The starting design is a 94-residue helical minibinder set against its target, an acyl-ACP thioesterase from Mycobacteriales. All structures and binding outcomes described here are computed predictions, not measurements.

Target sequence: MGVEVKVELRWADMDAYRHVNNVAMFRLIEEARIRFLADKLMGVESGRITMFVAHQEIDYVQPLLYSHEPARVIMRATRIGTAGFGIGYEIIGADGAVAAIAETSMVVVDDDGRPAQIPEHLRAVLDGLQGEPVPFRRRRAEAAVTP

Starting design: SRLREWERKYLNRAINNLEKASRKGVSPKERAENLKLGAEWIAFVFEQSGFVEDEEALEELYEMIEEKYSGETAENIKRFVREFLREFRERKRQ

Predicted starting complex, target first:
């Protein structure tokens, strides 16, 4: 199921057709991720955890229309490794329909930008949020090559 | 191709680290640090893309190494990769 974060839509997010523009979809994702992580980690005396986005992928399922109600971003942890993890997202509009699915590949780094082990407290948060990888249409195994 | 461009980006970082580890005269500390970094980039990519047991992805990584290096250097880097993945795969199967 995952955790839900509500992210308010802004007029600046809209394109000429009053849909949330493609770039703004990543703003919603980033805001949801930052709010969730800040909430789960601020109550812990953990020192700095530095991470960056190594890769993001998104499928635009249908337009996300402007609404006074916030977009709902459902997040889950995927593919939790030693230094890296995925976060899967569903962006849901006011009509209850999925507008987009996305995944962010994160890497935890030390002060020199080198991969570092996911700290135990972050790992515990991710383990508690673990879910299925995002089912992108193009993430199937390649067909076998036939000579 | 089995590897997408973003995977190749981080695997190239791993290859650069492993090349540094392969150099004559490198200090034991620098060698160990570069081996660790190279391994961690490979692990990151292979975990995130589901390539841990994927022999096609591994073969393509070997091809990337051979595109950049030759001779003993290429063979040493490939040996580091093979040794790391053997251990890595054992841990994942636990």
């Amino acid at each position: 199921m995952g955790v839900e974060v509500k992210v308010e839509l802004r007029w600046a997010d809209m394109d000429a057709y009053r849909h949330v523009n493609n770039v703004a979809m990543f703003r919603l994702i980033e805001e949801a991720r930052i709010r969730f992580l800040a909430d789960k980690l601020m109550g812990v005396e953990s020192g700095r955890i530095t991470m960056f986005v190594a890769h993001q992928e998104i499928d635009y399922v249908q337009p996300l229309l402007y609404s006074h109600e916030p977009a709902r971003v459902i997040m889950r942890a995927t593919r939790i490794g030693t230094a890296g993890f995925g976060i899967g997202y569903e962006i849901i509009g006011a009509d209850g329909a999925v507008a987009a699915i996305a995944e962010t590949s994160m890497v935890v780094v030390d002060d020199d930008g080198r991969p570092a082990q996911i700290p135990e407290h972050l790992r515990a948060v991710l383990d508690g949020l673990q879910g299925e990888p995002v089912p992108f249409r193009r993430r199937r195994a390649e067909a076998a090559v036939t000579p | 191709s089995r590897l997408r461009e973003w995977e190749r980006k981080y695997l190239n970082r791993a290859i650069n680290n492993l090349e540094k580890a392969s150099r004559k005269g490198v200090s034991p500390k620098e060698r160990a640090e570069n081996l660790k970094l190279g391994a961690e980039w490979i692990a990151f990519v292979f975990e995130q893309s589901g390539f841990v047991e994927d022999e096609e992805a591994l073969e393509e990584l070997y091809e990337m190494i051979e595109e950049k290096y030759s001779g003993e250097t290429a063979e040493n880097i490939k040996r580091f990769v093979r040794e790391f993945l053997r251990e890595f795969r054992e841990r994942k199967r636990q």

The binder's second helix supplies most of the interface. Its Leu37, Glu40 and Trp41 gather around the target's Pro115, its Phe44 lies on a largely nonpolar patch of strands, and its Glu47 and Gln48 meet the target between Arg79 and Gly86. Nearer the binder's N-terminus, Arg4, Trp6 and Tyr10 face the target strand carrying Phe52, Ala54, His55 and Glu57. Each round alters the working design, the best so far, and is judged against it.

## Round 1: F44I

Problem: The binder's Phe44 rests on the target's Ala54, Gly84, Met106 and Val107. What does F44I do?

Solution: It is expected to reduce affinity, so Phe44 stays. The variant cannot be placed reliably on the target. A short, branched side chain probably covers this patch less well than a ring.

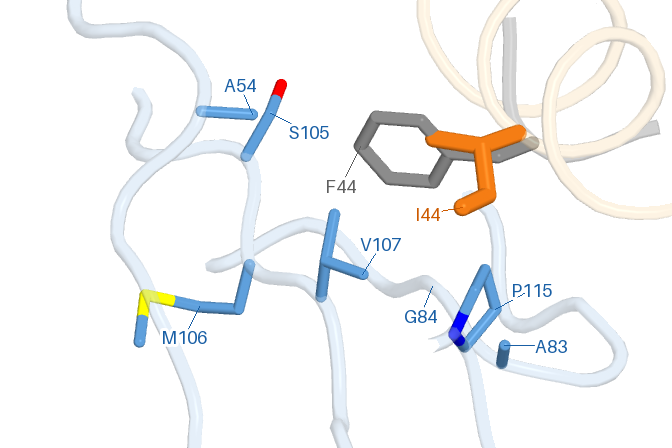
F44I near the target's Ala54, Gly84, Met106 and Val107, with the old side chain gray, the new one orange and target residues blue. Throughout, dashed lines are the polar contacts of just the one model drawn; only those that persist from model to model count as bonds in the text.

## Round 2: W41I

Problem: The binder's Trp41 lies against Pro115 in a target loop. How does W41I fare?

Solution: Predicted affinity falls sharply, and the change is dropped. No dependable binding pose emerges. Aromatic rings stack well on proline, and isoleucine may lack the broad face needed.

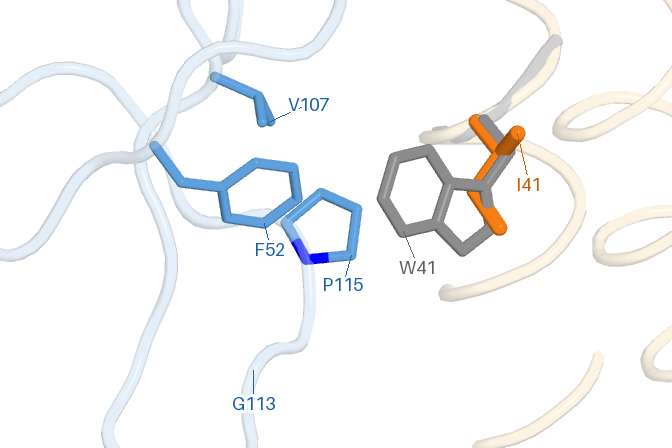
W41I, laid onto the earlier design's pose, near the target's Phe52, Val107 and Pro115.

## Round 3: E47K

Problem: The binder's Glu47 touches the target's Gly81 and hydrogen-bonds to the backbone of neighboring Thr82. What follows from reversing its charge with E47K?

Solution: A large reduction in affinity is expected, so Glu47 remains. The variant's placement is uncertain, but a likely cause is that lysine cannot accept a backbone hydrogen bond as a carboxylate can.

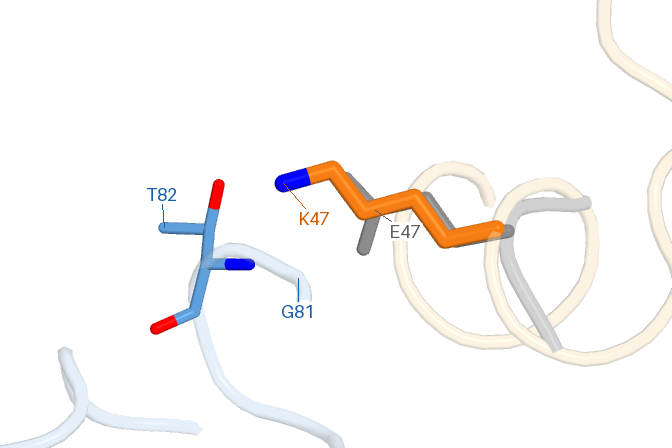
E47K, laid onto the earlier design's pose, beside the target's Gly81 and Thr82.

## Round 4: R4E

Problem: Arg4, in a binder loop, forms a salt bridge with the target's Glu57. What is the effect of R4E?

Solution: Expected affinity is about the same, and Arg4 is retained. Glu4 pairs with the target's Arg138 instead, so one salt bridge may compensate for the other.

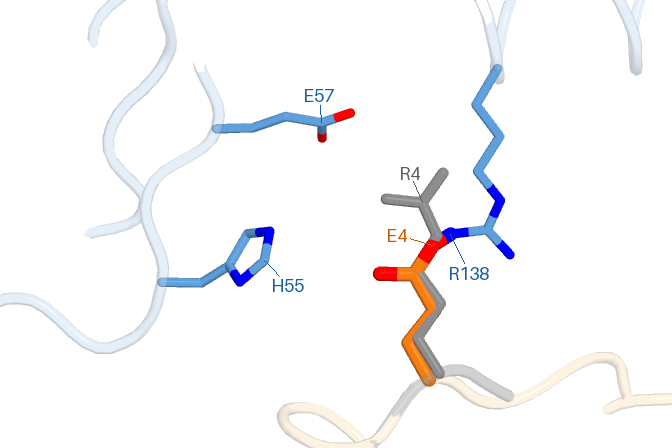
R4E with the target's His55, Glu57 and Arg138.

## Round 5: Q48M

Problem: The binder's Gln48 touches the target's Phe85 and hydrogen-bonds to the target backbone at Arg79 and Gly86. How does Q48M compare?

Solution: It is expected to enhance affinity and joins the working design. Met48 gives up the side-chain hydrogen bonds, keeps one from its own backbone to the target's Arg79, and lies against Gly84 and Phe85. Flexible nonpolar packing may suit this site better than an amide that must shed water.

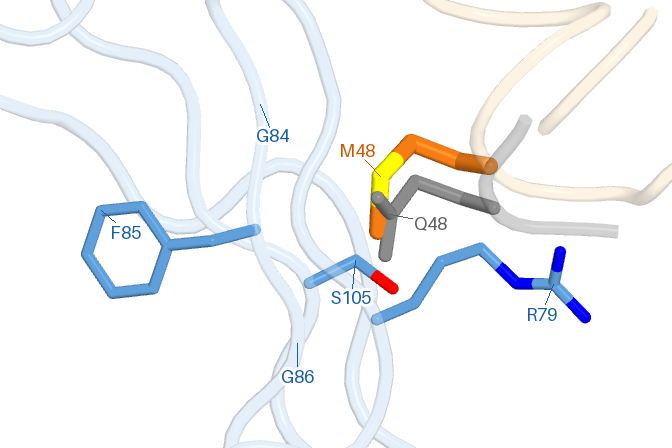
Q48M among the target's Arg79, Gly84, Phe85 and Gly86.

## Round 6: L37G

Problem: The binder's Leu37 leans on the target's Arg114 and Pro115. What happens when L37G removes its side chain?

Solution: Predicted affinity is enhanced, and the change is carried forward. Gly37 only grazes the target's Arg114, so new contacts do not explain the gain. Less bulk may let the target loop settle more comfortably.

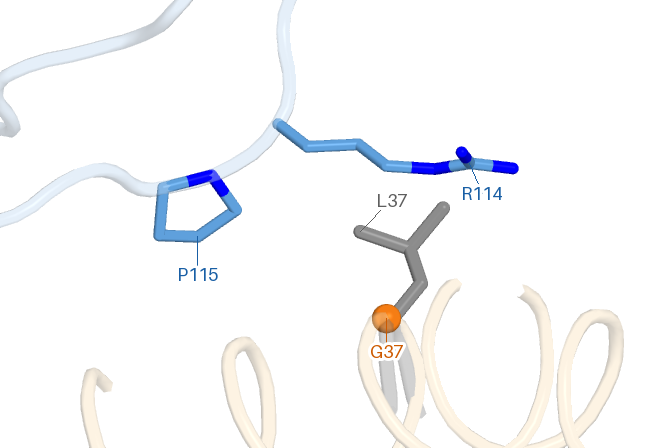
L37G beside the target's Arg114 and Pro115.

## Round 7: E40I

Problem: The binder's Glu40 sits against the target's Pro115. What comes of making it nonpolar with E40I?

Solution: This change is expected to reduce affinity and is set aside. Ile40 still meets Pro115, and the binder's Trp41 gains contact with the target's Val107, so the contacts offer no clear cause. Branching close to the backbone may fit poorly here.

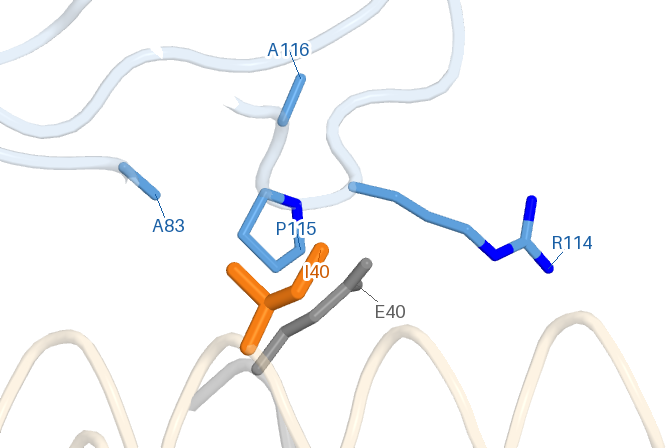
E40I near the target's Ala83, Arg114, Pro115 and Ala116.

## Round 8: W41I

Problem: With Gly37 and Met48 in place, the binder's Trp41 still rests on the target's Pro115. What does W41I do in this setting?

Solution: Again the predicted loss of affinity is large, and Trp41 stays. The variant has no trustworthy pose, and the need for a broad ring seems to survive the changes nearby.

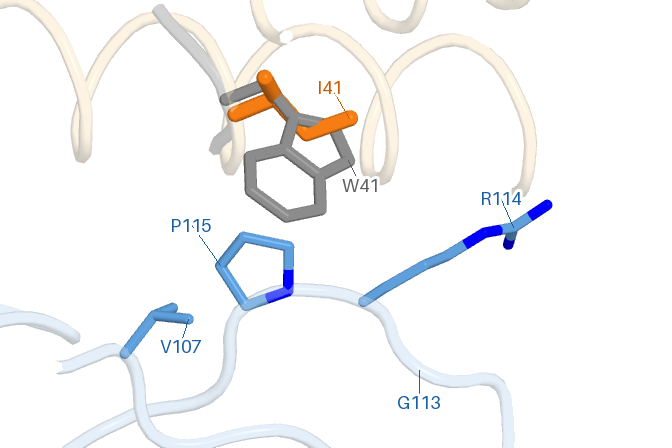
W41I with the target's Val107, Gly113, Arg114 and Pro115.

## Round 9: N34W

Problem: Asn34, on the binder's second helix, just brushes the target's Arg114. How does the much bulkier N34W fare?

Solution: Affinity is expected to hold roughly steady, so Asn34 remains. Trp34 does lie against Arg114, but this contact is perhaps too exposed to add much.

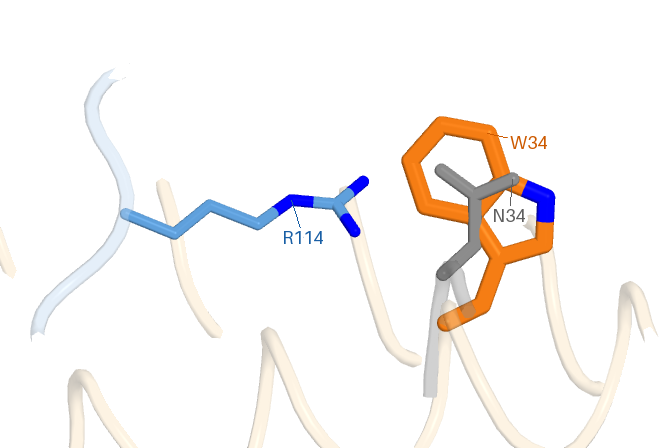
N34W beside the target's Arg114.

## Round 10: V52E

Problem: Val52, in a binder loop, makes no lasting contact with the target. What does V52E do?

Solution: Enhanced affinity is expected, and Glu52 enters the working design. It makes no lasting contact either, leaving the gain unexplained by contacts. A charged residue might suit the loop better, or feel a distant attraction to the target's Arg79.

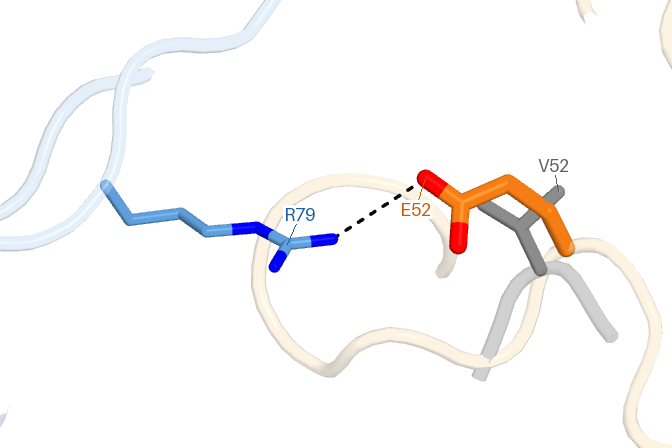
V52E with the target's Arg79.

## Round 11: E40G

Problem: The binder's Glu40 still contacts the target's Pro115. What is the effect of E40G?

Solution: The change is expected to enhance affinity and is kept. Gly40 scarcely meets Pro115, but the binder's Asn17 and Asn34 now hydrogen-bond to the target's Arg114. Removing the side chain plausibly lets the loop draw closer, outweighing a new approach of like charges between the binder's Glu33 and the target's Asp112.

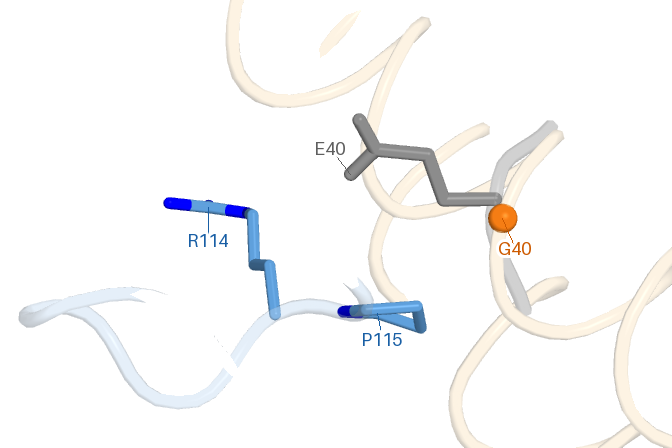
E40G beside the target's Arg114 and Pro115.

## Round 12: G40W

Problem: The binder's Gly40 has only glancing contact with the target's Pro115. How does G40W compare?

Solution: Affinity is predicted to drop steeply, so Gly40 stays. Trp40 reaches the target's Thr82, Ala83, Pro115, Ala116 and Gln117. More contact need not mean a better fit, and the ring may act as a wedge between helix and target.

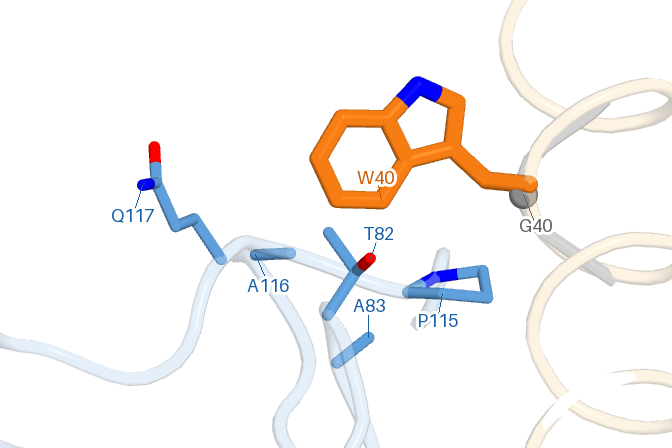
G40W among the target's Thr82, Ala83, Pro115, Ala116 and Gln117.

## Round 13: K92Y

Problem: Lys92, on the binder's fourth helix, lightly brushes the target's Thr82. What follows from K92Y?

Solution: Predicted affinity is essentially unchanged, and Lys92 is retained. Tyr92 finds no persistent partner, suggesting that this position lies outside the main interface.

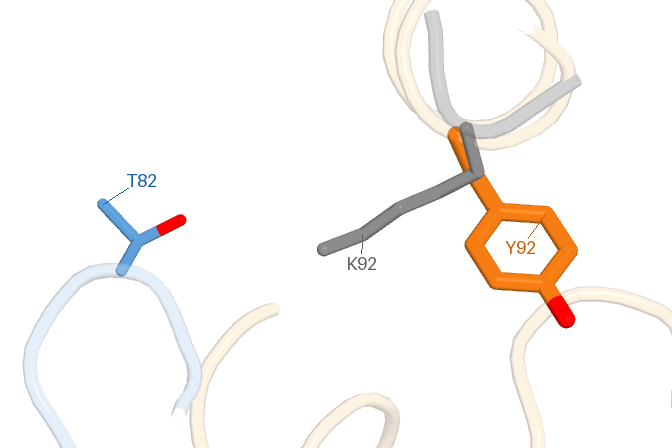
K92Y with the target's Thr82.

## Round 14: F44L

Problem: The binder's Phe44 now covers the target's Ala54, Gly84 and Val107. What does F44L do?

Solution: It is expected to reduce affinity greatly and is discarded. Of those partners, Leu44 keeps only Val107. The binder's Asn17 also loses its bond to the target's Arg114, and Trp41 its contact with the target's Val107. Together with F44I, this suggests that the patch needs the ring's reach and flat shape as well as its nonpolar character.

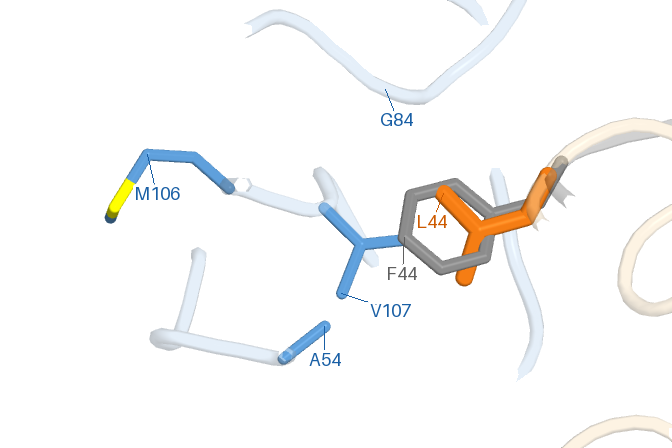
F44L against the target's Ala54, Gly84, Met106 and Val107.

## Round 15: W41Y

Problem: The binder's Trp41 now spans the target's Phe52, Val107 and Pro115. How does W41Y, which swaps one aromatic residue for another, fare?

Solution: Much weaker binding is predicted, so Trp41 remains. Tyr41 hydrogen-bonds to the backbone of the target's Gly113 and touches Arg114 and Pro115, but leaves Phe52 and Val107. The binder's Tyr10 also loses the target's Phe52. Tryptophan's double ring appears to bridge loop and strands as neither tyrosine nor isoleucine can.

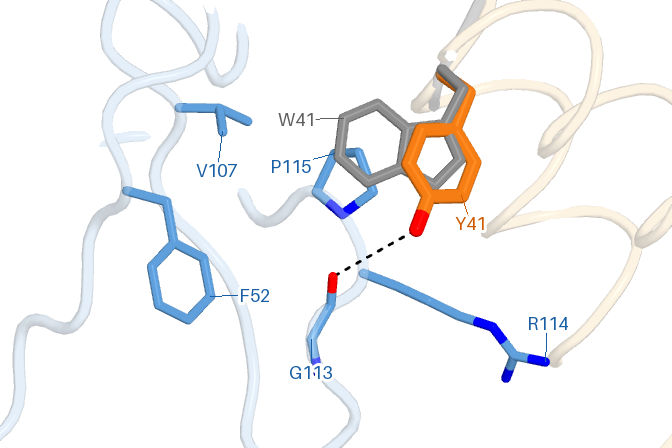
W41Y among the target's Phe52, Val107, Gly113, Arg114 and Pro115.

## Round 16: G40F

Problem: The binder's Gly40 hardly reaches the target's Pro115. What comes of adding a single ring with G40F?

Solution: This is expected to reduce affinity sharply, and Gly40 is kept. Phe40 contacts the target's Ala83, Val107 and Pro115. Although hydrogen bonds to the target backbone appear elsewhere, the binder's Tyr10 and Asn17 lose the target's Phe52 and Arg114, respectively. Bulk here probably shifts the binder from its preferred seat.

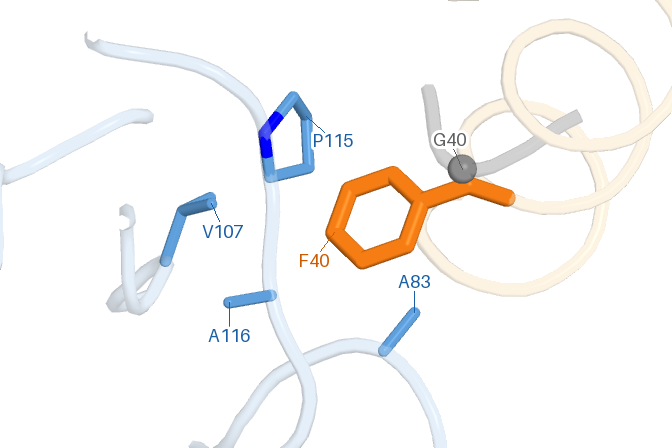
G40F near the target's Ala83, Val107, Pro115 and Ala116.

## Round 17: M48V

Problem: The binder's Met48 lies along the target's Arg79, Gly84 and Phe85, and its backbone hydrogen-bonds to Arg79. What is the effect of M48V?

Solution: Reduced affinity is expected, so Met48 stays. Val48 touches only Gly84, and the bond from the binder's Asn17 to the target's Arg114 disappears. Valine seems too short for a site that glutamine and methionine both reach across.

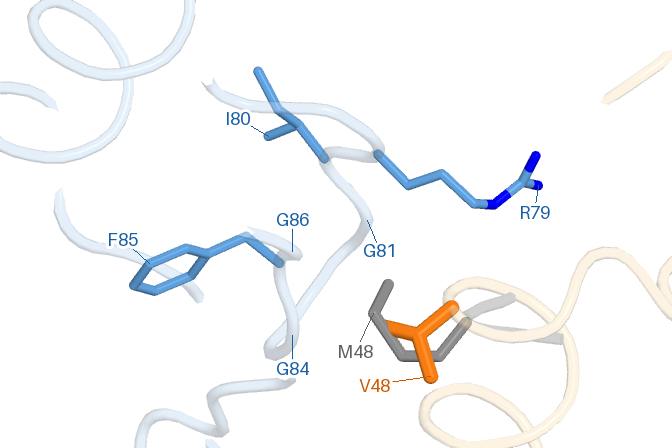
M48V with the target's Arg79, Gly84 and Phe85.

## Round 18: W6A

Problem: Trp6, on the binder's first helix, rests against the target's His55. What does W6A do?

Solution: The change is expected to reduce affinity and is not adopted. Ala6 still touches His55, and the binder's Lys36 gains a salt bridge with the target's Asp110. Presumably neither makes up for the large ring's packing surface.

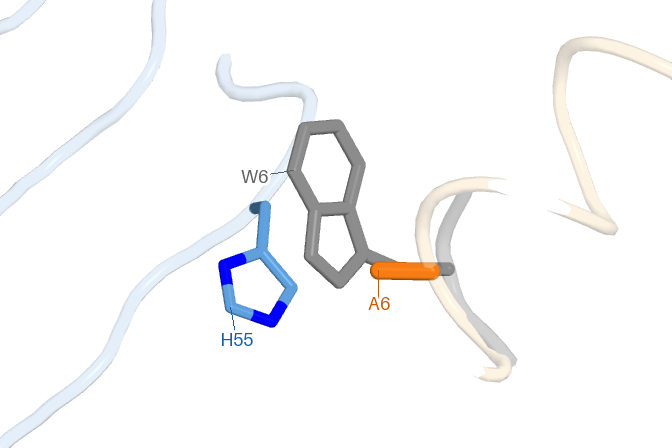
W6A beside the target's His55.

## What the target wants

The best design overall carries L37G, E40G, Q48M and V52E. Its predicted affinity is far higher than that of the starting design, and its interface is modelled with confidence.

Final design: SRLREWERKYLNRAINNLEKASRKGVSPKERAENLKGGAGWIAFVFEMSGFEEDEEALEELYEMIEEKYSGETAENIKRFVREFLREFRERKRQ

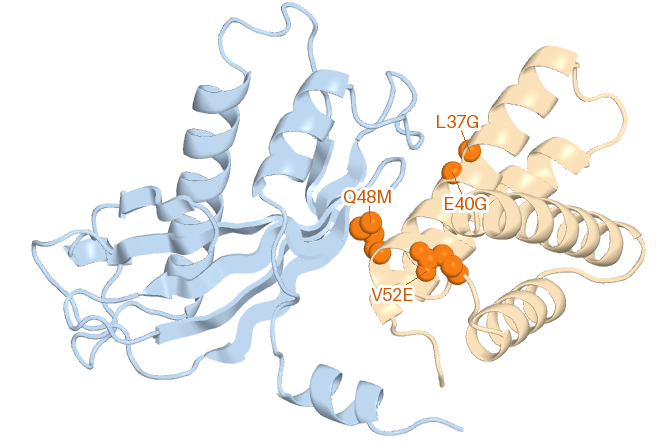
The whole final complex, with the target pale blue, the binder pale orange and side chains that differ from the start as orange spheres.

The predictions favor an aromatic center on the binder's second helix: tryptophan at 41 to span the target's Phe52, Val107 and Pro115, and phenylalanine at 44 to cover its Ala54, Gly84 and Val107. Beside these, they favor glutamate at 47 to hydrogen-bond with the target's Thr82, and a long, flexible methionine at 48 along its Arg79, Gly84 and Phe85. On the first helix, tryptophan at 6 is preferred to alanine against the target's His55. The binder's Tyr10 and Asn17 also make contacts, though neither is varied here.

Facing the target's Arg114 and Pro115, the predictions favor leaving room, with glycine at binder positions 37 and 40. Glutamate is preferred to valine at binder position 52 for reasons that remain unclear, while the changes tried at 4, 34 and 92 matter little. The choices to avoid, as modelled, are bulk at 40, smaller side chains at 6, 41 or 44, lysine at 47 and a short, branched residue at 48.